Recognition of a DeoR family regulator by a nanobody

An alanine near the end of a helix is the most distinctive residue of this site: it offers only a methyl group and its backbone, among leucines, serines and lysines. It belongs to a DeoR family transcriptional regulator from an unclassified Staphylococcus, and the sequence used may be just one domain of that protein. The binder is a nanobody of 126 residues. Nothing here has been tested at the bench, so all structures and all effects on binding are a model's predictions.

Target sequence: MLPTERRRKILDSLEKSEFLKLKSLKDALQISMETLRRDVQQLVKDDLITKEYGGIRLKHVSNGESIIEQRLDLNIDKKMQLL

Starting nanobody: QVQLVESGGGLVQAGGSLRLSCAASGRTSSLWLTGWFRQAQGKEREFVATIYLILGITYYTNSVKGRFTISRDDATNTVYLQMNSLKPEDTAIYYCAAARDRDGLSYDNPGDYDYWGQGTQVTVSS

Computed backbone of the complex, before any changes:
Amino acid sequence: MLPTERRRKILDSLEKSEFLKLKSLKDALQISMETLRRDVQQLVKDDLITKEYGGIRLKHVSNGESIIEQRLDLNIDKKMQLL
Amino acid sequence: QVQLVESGGGLVQAGGSLRLSCAASGRTSSLWLTGWFRQAQGKEREFVATIYLILGITYYTNSVKGRFTISRDDATNTVYLQMNSLKPEDTAIYYCAAARDRDGLSYDNPGDYDYWGQGTQVTVSS
Repeated sequence: MLPTERRRKILDSLEKSEFLKLKSLKDALQISMETLRRDVQQLVKDDLITKEYGGIRLKHVSNGESIIEQRLDLNIDKKMQLL
Repeated sequence: QVQLVESGGGLVQAGGSLRLSCAASGRTSSLWLTGWFRQAQGKEREFVATIYLILGITYYTNSVKGRFTISRDDATNTVYLQMNSLKPEDTAIYYCAAARDRDGLSYDNPGDYDYWGQGTQVTVSS
């Protein structure tokens, strides 16, 4: 699995679960903790997630909405325009 | 509490196909893995396939790769096992199993699964 594909899968999974444990991610992806930490560092640098003790969570804006929800809102805004 | 109900088993000729279903009900939001195990008469229960429900990642035992496909329907909490090119050695009771997330969870270890269905018989005749 390419690193970009892996990072996208992590983000998509966080939309469903909101919090993912690093040990659980490492085991499911069958990668090293070092590799996972690099992915997490990139996602933090991209302002998409926050690190918490033992895991990761989607980053939220001040109104409680996640950064990912903001980006999906661009596509959802197209749907809302049809209503 | 989670309840698992398998369906779709039966008798089929070698080379045929079956699709097994595993419907989950109850507190299904806590589930991390759903998988299939099988037990042939006189043998130990063995891993067949699993899916990480949140991640969508799948793993298969070697003898079924390319023939079996595990998938899920997000809307109905149902996991499927599509079994193609069936062989007589695939004859077994097939069990659906599900696990909550926890440290040290091994997807291919039946002892790590918290919930089990009653099983469905698959018989492949030559």

Residues are numbered sequentially along each chain, not by an antibody scheme. At the start, the binder's Tyr52, Ile57 and Tyr59, all in CDR2, gather around that alanine, the target's Ala28, and Tyr59 hydrogen bonds to its backbone. In the same loop, Ile54 lies against the target's Ser13 and Ser17, while Leu55 meets Leu25 and makes a backbone hydrogen bond to Lys9. Trp32 of CDR1 covers the target's Leu20 and Ser24, and Asp101 of CDR3 pairs with Lys21 and hydrogen bonds to Ser24. Every edit below is to the binder, and each design is made from and compared with the current lead, initially this starting sequence.

The first design changes Gly56 to Glu in CDR2, and Leu105 to Gly and Ser106 to Thr in CDR3. It is expected to be a stronger binder. None of the old residues has a steady contact. Glu56 now forms a salt bridge with the target's Lys16, Gly105 grazes Asp27, and Thr106 stays clear, while the binder's Leu55 extends its contacts to Ala28 and Leu29. The acid may be especially useful because Lys16 starts out near a like charge, the binder's framework Arg72, although the three edits cannot be credited separately. This design becomes the current lead.

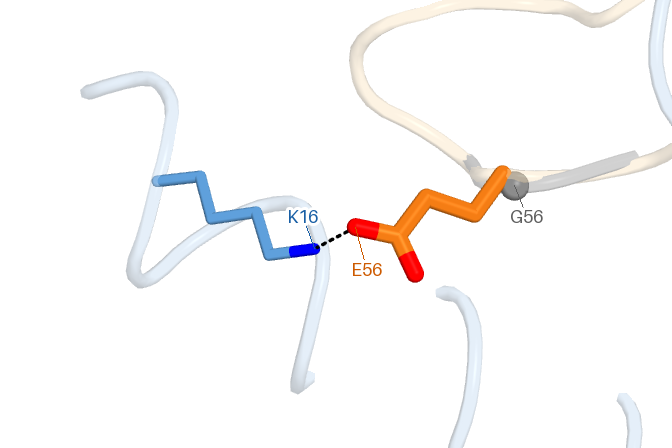
Gly56 to Glu beside the target's Lys16, with the old side chain gray, the new one orange and target residues blue. Each close-up shows one of several predicted models, with close polar atoms joined by dashes; the discussion ignores those that don't recur across predictions.

The next design combines Trp32 to Tyr, Glu56 to Gly and Ile57 to Val. The predicted effect is strongly negative, and the model cannot place the binder reliably. In the lead, these positions cover the target's Leu20 and Ser24, pair with Lys16, and rest on Lys9 and Leu29. Two smaller side chains and a missing charge plausibly leave too little to hold the interface together.

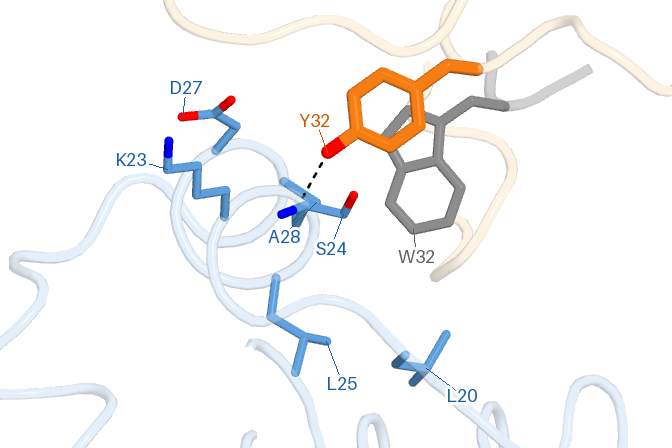
Trp32 to Tyr, with the target's Leu20, Ser24 and nearby residues.

With Leu55 to Tyr and Gly105 to Ala, the nanobody is much less likely to bind, by the model. No dependable complex emerges. Leu55 sits among the target's Leu25, Ala28 and Leu29, where a rigid ring with a polar tip may fit poorly, and the methyl of Ala105 could crowd the approach to Asp27.

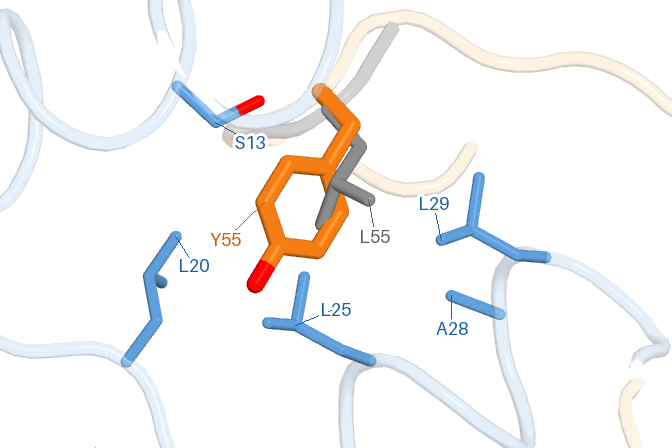
Leu55 to Tyr, overlaid on the lead's pose, near the target's Leu25, Ala28 and Leu29.

Tyr52 to Met together with Asp101 to Phe is heavily disfavored by the calculation. The binding mode becomes uncertain. The ring that rests on the target's Ala28 gives way to a flexible chain, and phenylalanine cannot make the side-chain hydrogen bond that aspartate offers Ser24.

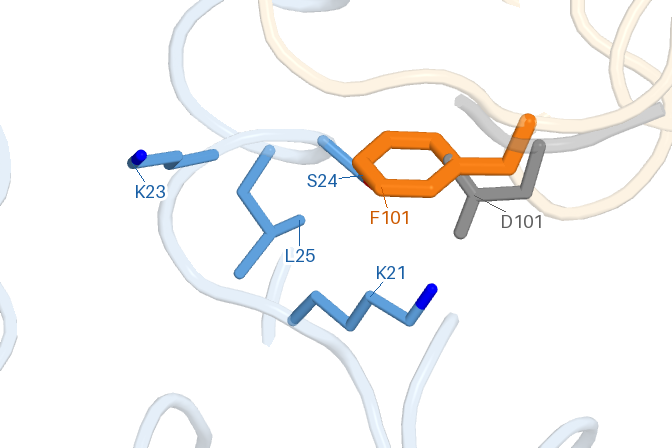
Asp101 to Phe, overlaid on the lead's pose, near the target's Lys21 and Ser24.

A design carrying Glu56 to Lys and Tyr59 to Asn is expected to be a far weaker binder. It has no settled position on the target, so reasons must be inferred from the lead. Lysine would repel the target's Lys16 where glutamate attracts it, and asparagine is probably too short to reach the Ala28 backbone.

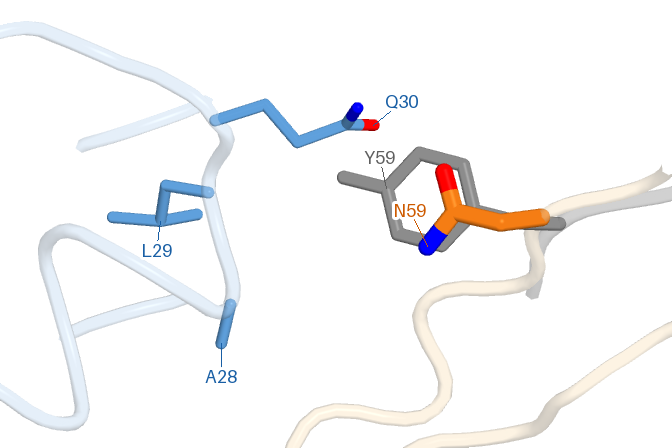
Tyr59 to Asn, with the target's Ala28, Leu29 and Gln30.

For Tyr52 to Phe and Tyr59 to Asp, the predicted effect is sharply negative. Again the complex is poorly defined. Phe52 keeps a ring to set against the target's Ala28, so suspicion falls more on Asp59, which lacks the ring that lies along Gln30 and brings a negative charge toward the Ala28 carbonyl.

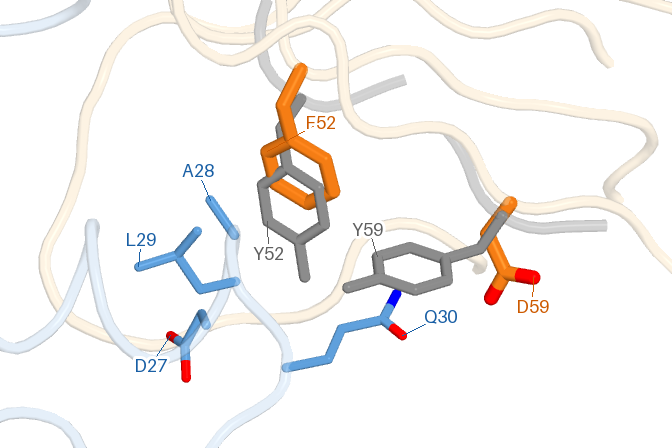
Tyr52 to Phe and Tyr59 to Asp, with the target's Asp27 to Gln30.

Another design changes Glu56 to Gly, Gly105 to Leu and, also in CDR3, Tyr107 to His. The calculation disfavors it. The salt bridge to the target's Lys16 disappears, and the binder's Leu55 loses both its bond to Lys9 and its contacts with Ala28 and Leu29. Positions 105 and 107 only brush Asp27 and Gln30, before and after, so the visible losses lie in CDR2.

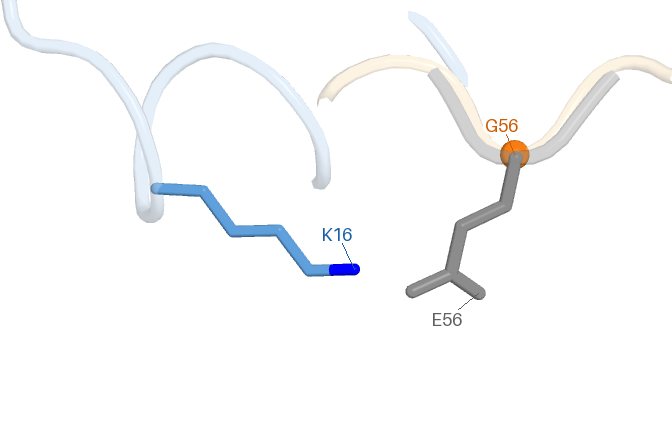
Glu56 to Gly, with the target's Lys16.

Leu33 to Ile in CDR1 and Asp108 to Tyr in CDR3 give a design that is more likely to bind, by the model. Position 33 has no steady contact with either side chain, but Tyr108 hydrogen bonds to the target's Gln30, which the short aspartate does not engage. More of CDR3 settles in as well: Asp103 lies against Lys21, and the backbones of Gly104 and Gly105 bond to Ser24 and Asp27. Leu55 gives up Ala28 and Leu29. The tyrosine may anchor the loop, though an indirect contribution from Ile33 is possible. Both edits are carried forward in the new current lead.

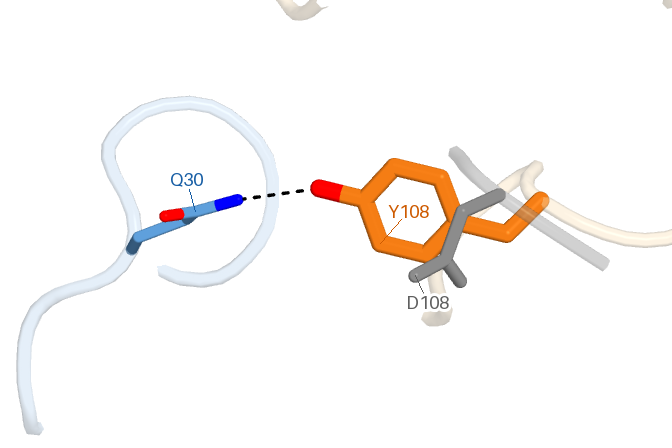
Asp108 to Tyr, with the target's Gln30.

The following design makes Leu55 to Ile, Tyr59 to Asn and Asp103 to Glu. Its predicted effect is negative by a wide margin. Ile55 touches more of the target's hydrophobic patch, Asn59 hydrogen bonds to Gln30, and Glu103 gains a salt bridge with Lys21. However, the bonds to Lys9 and the Ala28 backbone are gone, Ile54 leaves Ser17, and the CDR3 glycines shift, leaving Gly104 bonded to Asp27 and neither to Ser24. The new contacts apparently do not make up for the lost arrangement.

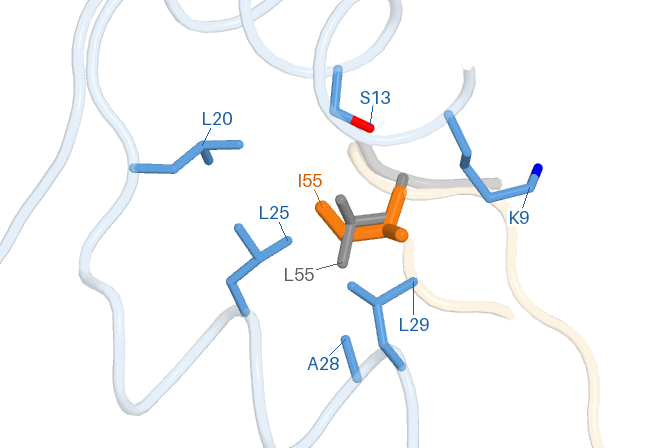
Leu55 to Ile, with the target's Lys9, Leu20, Leu25, Ala28 and Leu29.

Returning Glu56 to Gly and Gly105 to Leu is expected to give a much weaker binder. Neither position keeps a steady contact, so the links to the target's Lys16 and Asp27 are lost. The binder's Asp103, Gly104 and Tyr108 also let go of their partners, although Asp101 pairs with Lys21. This spread of losses suggests that Gly105 helps the whole loop lie close.

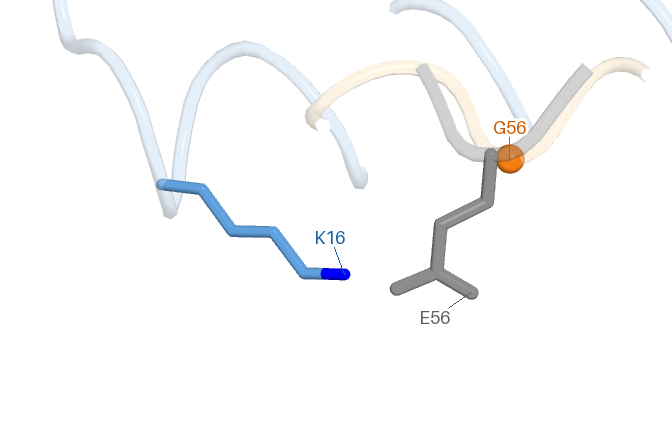
Glu56 to Gly and the target's Lys16.

Tyr59 to Thr, Asp101 to Glu and Gly105 to Val are together strongly disfavored by the calculation. The model finds no trustworthy placement. Threonine lacks the tyrosine's reach toward the target's Ala28, the longer glutamate may overshoot Ser24, and branched valine could hinder the backbone bond to Asp27.

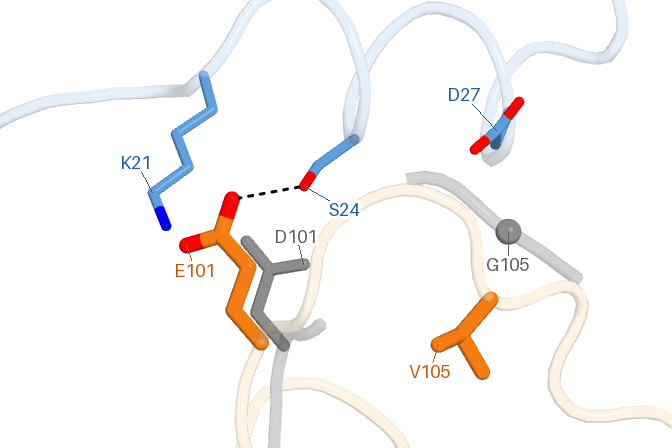
Asp101 to Glu and Gly105 to Val, with the target's Lys21, Ser24 and Asp27.

When Asp101 to Arg is paired with Gly104 to Phe, binding becomes far less likely, by the model. The docking is unreliable. Both old residues hydrogen bond to the target's Ser24. Arginine would put a positive charge near Lys21 and Lys23, and phenylalanine adds a ring where the loop seems to have little room.

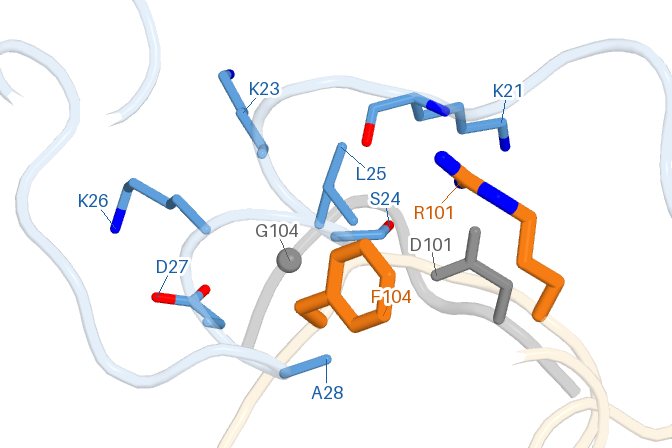
Asp101 to Arg and Gly104 to Phe, overlaid on the lead's pose, near the target's Lys21, Lys23 and Ser24.

A design with Tyr59 to Asp, Asp101 to Glu and Gly104 to Ile has a large negative predicted effect. It yields no clear complex. Position 101 stays acidic, but both of the lead's hydrogen bond partners for the target's Ser24 grow larger while the partner for the Ala28 backbone shrinks, and any of these could be responsible.

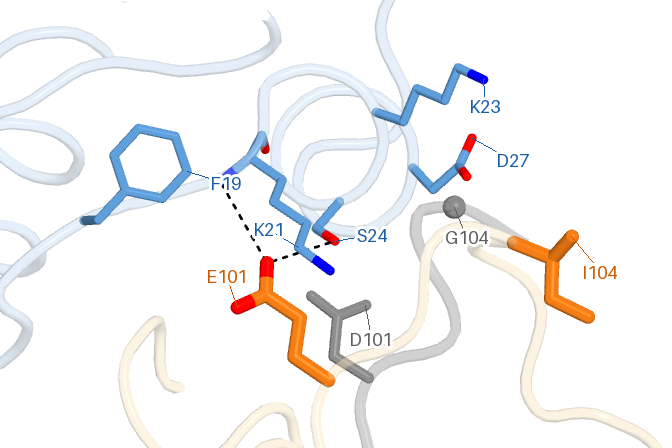
Asp101 to Glu and Gly104 to Ile, with the target's Lys21, Ser24 and Asp27.

The combination of Trp32 to Ser, Tyr59 to Phe and Asp103 to Glu is expected to bind far more weakly. Its orientation is unresolved. Serine cannot cover the target's Leu20 as the broad indole does, and phenylalanine lacks the hydroxyl that presumably bonds to Ala28. Lengthening the acid beside Lys21 does not rescue it.

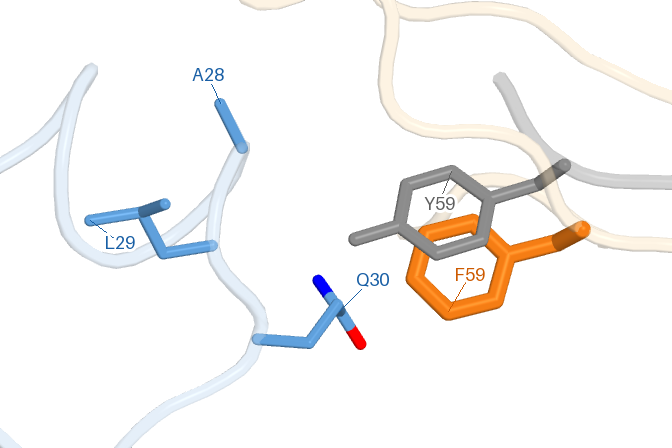
Tyr59 to Phe, with the target's Ala28, Leu29 and Gln30.

With Ile57 to Leu, Gly104 to Asn and Gly105 to Ala, the predicted effect is negative. Leu57 keeps the target's Lys9 and Leu29 and adds Ala28, Leu55 reaches Ser13, and Asp101 pairs with Lys21. But Asn104 and Ala105 only skim Asp27, the glycines' backbone bonds are gone, and Asp103 leaves Lys21. Even modest side chains seem to loosen this stretch of CDR3.

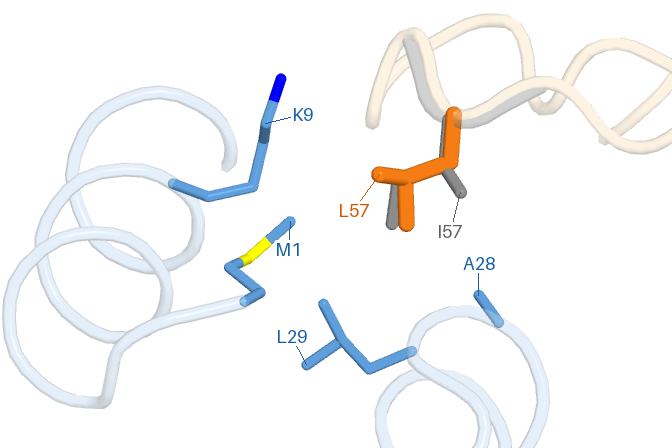
Ile57 to Leu, with the target's Lys9, Ala28 and Leu29.

The calculation strongly disfavors a design with Trp32 to Phe, Asp101 to Asn and Tyr108 to Asp. Phe32 keeps the target's Ser24 but trades Leu20 for Ala28. Asn101 retains the Ser24 bond and adds one to the Phe19 backbone, while Asp108 loses Gln30. The binder's Ile54 and Arg102 gain contacts, but Leu55 leaves Leu25, and Asp103 and Gly104 lose theirs. Poorer cover of the target's leucines and a loosened CDR3 are likely causes.

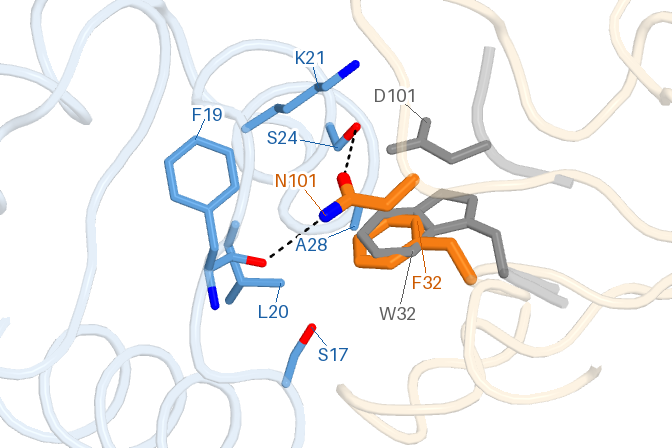
Trp32 to Phe and Asp101 to Asn, with the target's Phe19, Leu20, Ser24 and Ala28.

Tyr59 to Phe, Asp101 to Asn and Tyr108 to Leu make the nanobody much less likely to bind, by the model. No placement is convincing. Asparagine can still bond to the target's Ser24, as the previous design shows, so the missing hydroxyls for Ala28 and Gln30 and the lost charge are more plausible explanations.

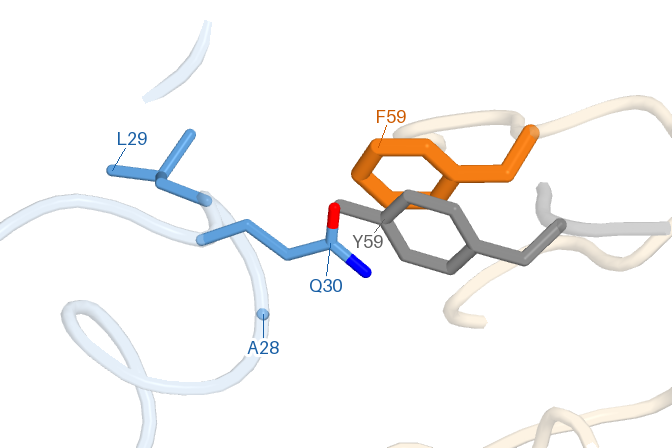
Tyr59 to Phe beside the target's Ala28, Leu29 and Gln30.

For Ile54 to Met and Leu55 to Phe, the expectation is a far weaker binder. The model cannot settle on a complex. The old residues fit against the target's Ser13, Ser17 and Leu25, and since both replacements remain hydrophobic, shape is probably the difficulty.

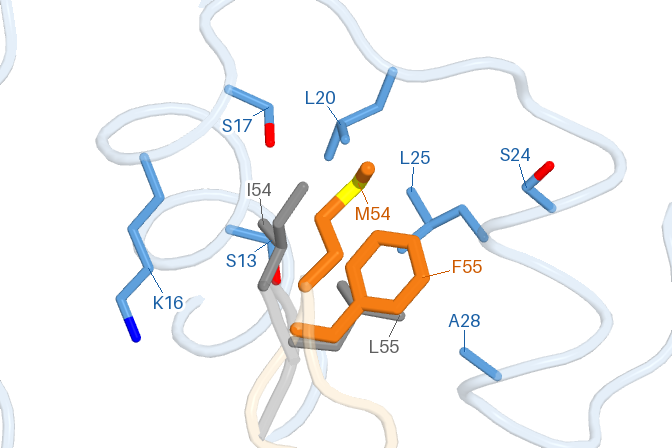
Ile54 to Met and Leu55 to Phe, with the target's Ser13, Ser17, Leu20 and Leu25.

Leu55 to Phe with Gly105 to Ala is heavily disfavored by the calculation. The binder again lacks a reliable position. The old residues make backbone bonds to the target's Lys9 and Asp27. Since Ala105 appears in an earlier design that still docks, the ring at 55 is the likelier obstacle, though it is never tried alone.

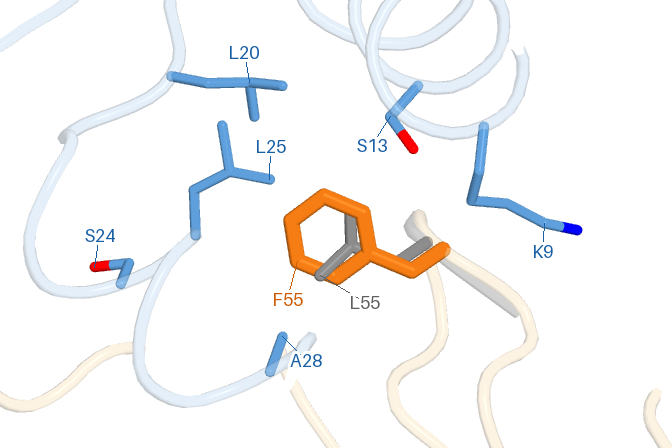
Leu55 to Phe, with the target's Lys9, Leu20, Leu25 and Ala28.

The best design overall is the eighth, which differs from the start by Leu33 to Ile, Gly56 to Glu, Leu105 to Gly, Ser106 to Thr and Asp108 to Tyr. It is expected to be a much stronger binder than the starting nanobody, and its modelled interface is moderately confident.

Final nanobody: QVQLVESGGGLVQAGGSLRLSCAASGRTSSLWITGWFRQAQGKEREFVATIYLILEITYYTNSVKGRFTISRDDATNTVYLQMNSLKPEDTAIYYCAAARDRDGGTYYNPGDYDYWGQGTQVTVSS

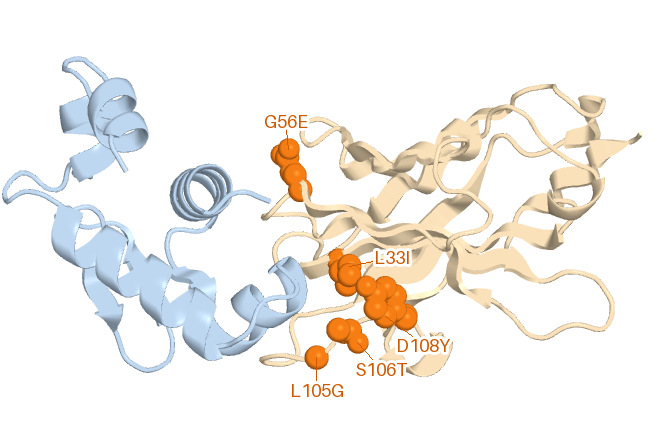
The final complex, with the target pale blue, the binder pale orange and the side chains that differ from the start as orange spheres.

Because edits always come in groups, the preferences at single positions are inferences. The predictions favor a binder that covers the target's nonpolar patch with Trp32 on Leu20, Tyr52 on Ala28, and aliphatic side chains at 54, 55 and 57 along Ser13, Ser17, Leu25 and Leu29. Around that core they favor an acid at 56 for Lys16, a short acid at 101 for Ser24, Asp103 beside Lys21, and tyrosines at 59 and 108, long enough to hydrogen bond to the Ala28 backbone and Gln30. Glycines at 104 and 105 let the binder's backbone approach Ser24 and Asp27. The predictions argue against rings at 55, smaller residues at 32, any of the tried replacements for Tyr59, side chains at 104 or 105, and positive charges facing the target's lysines.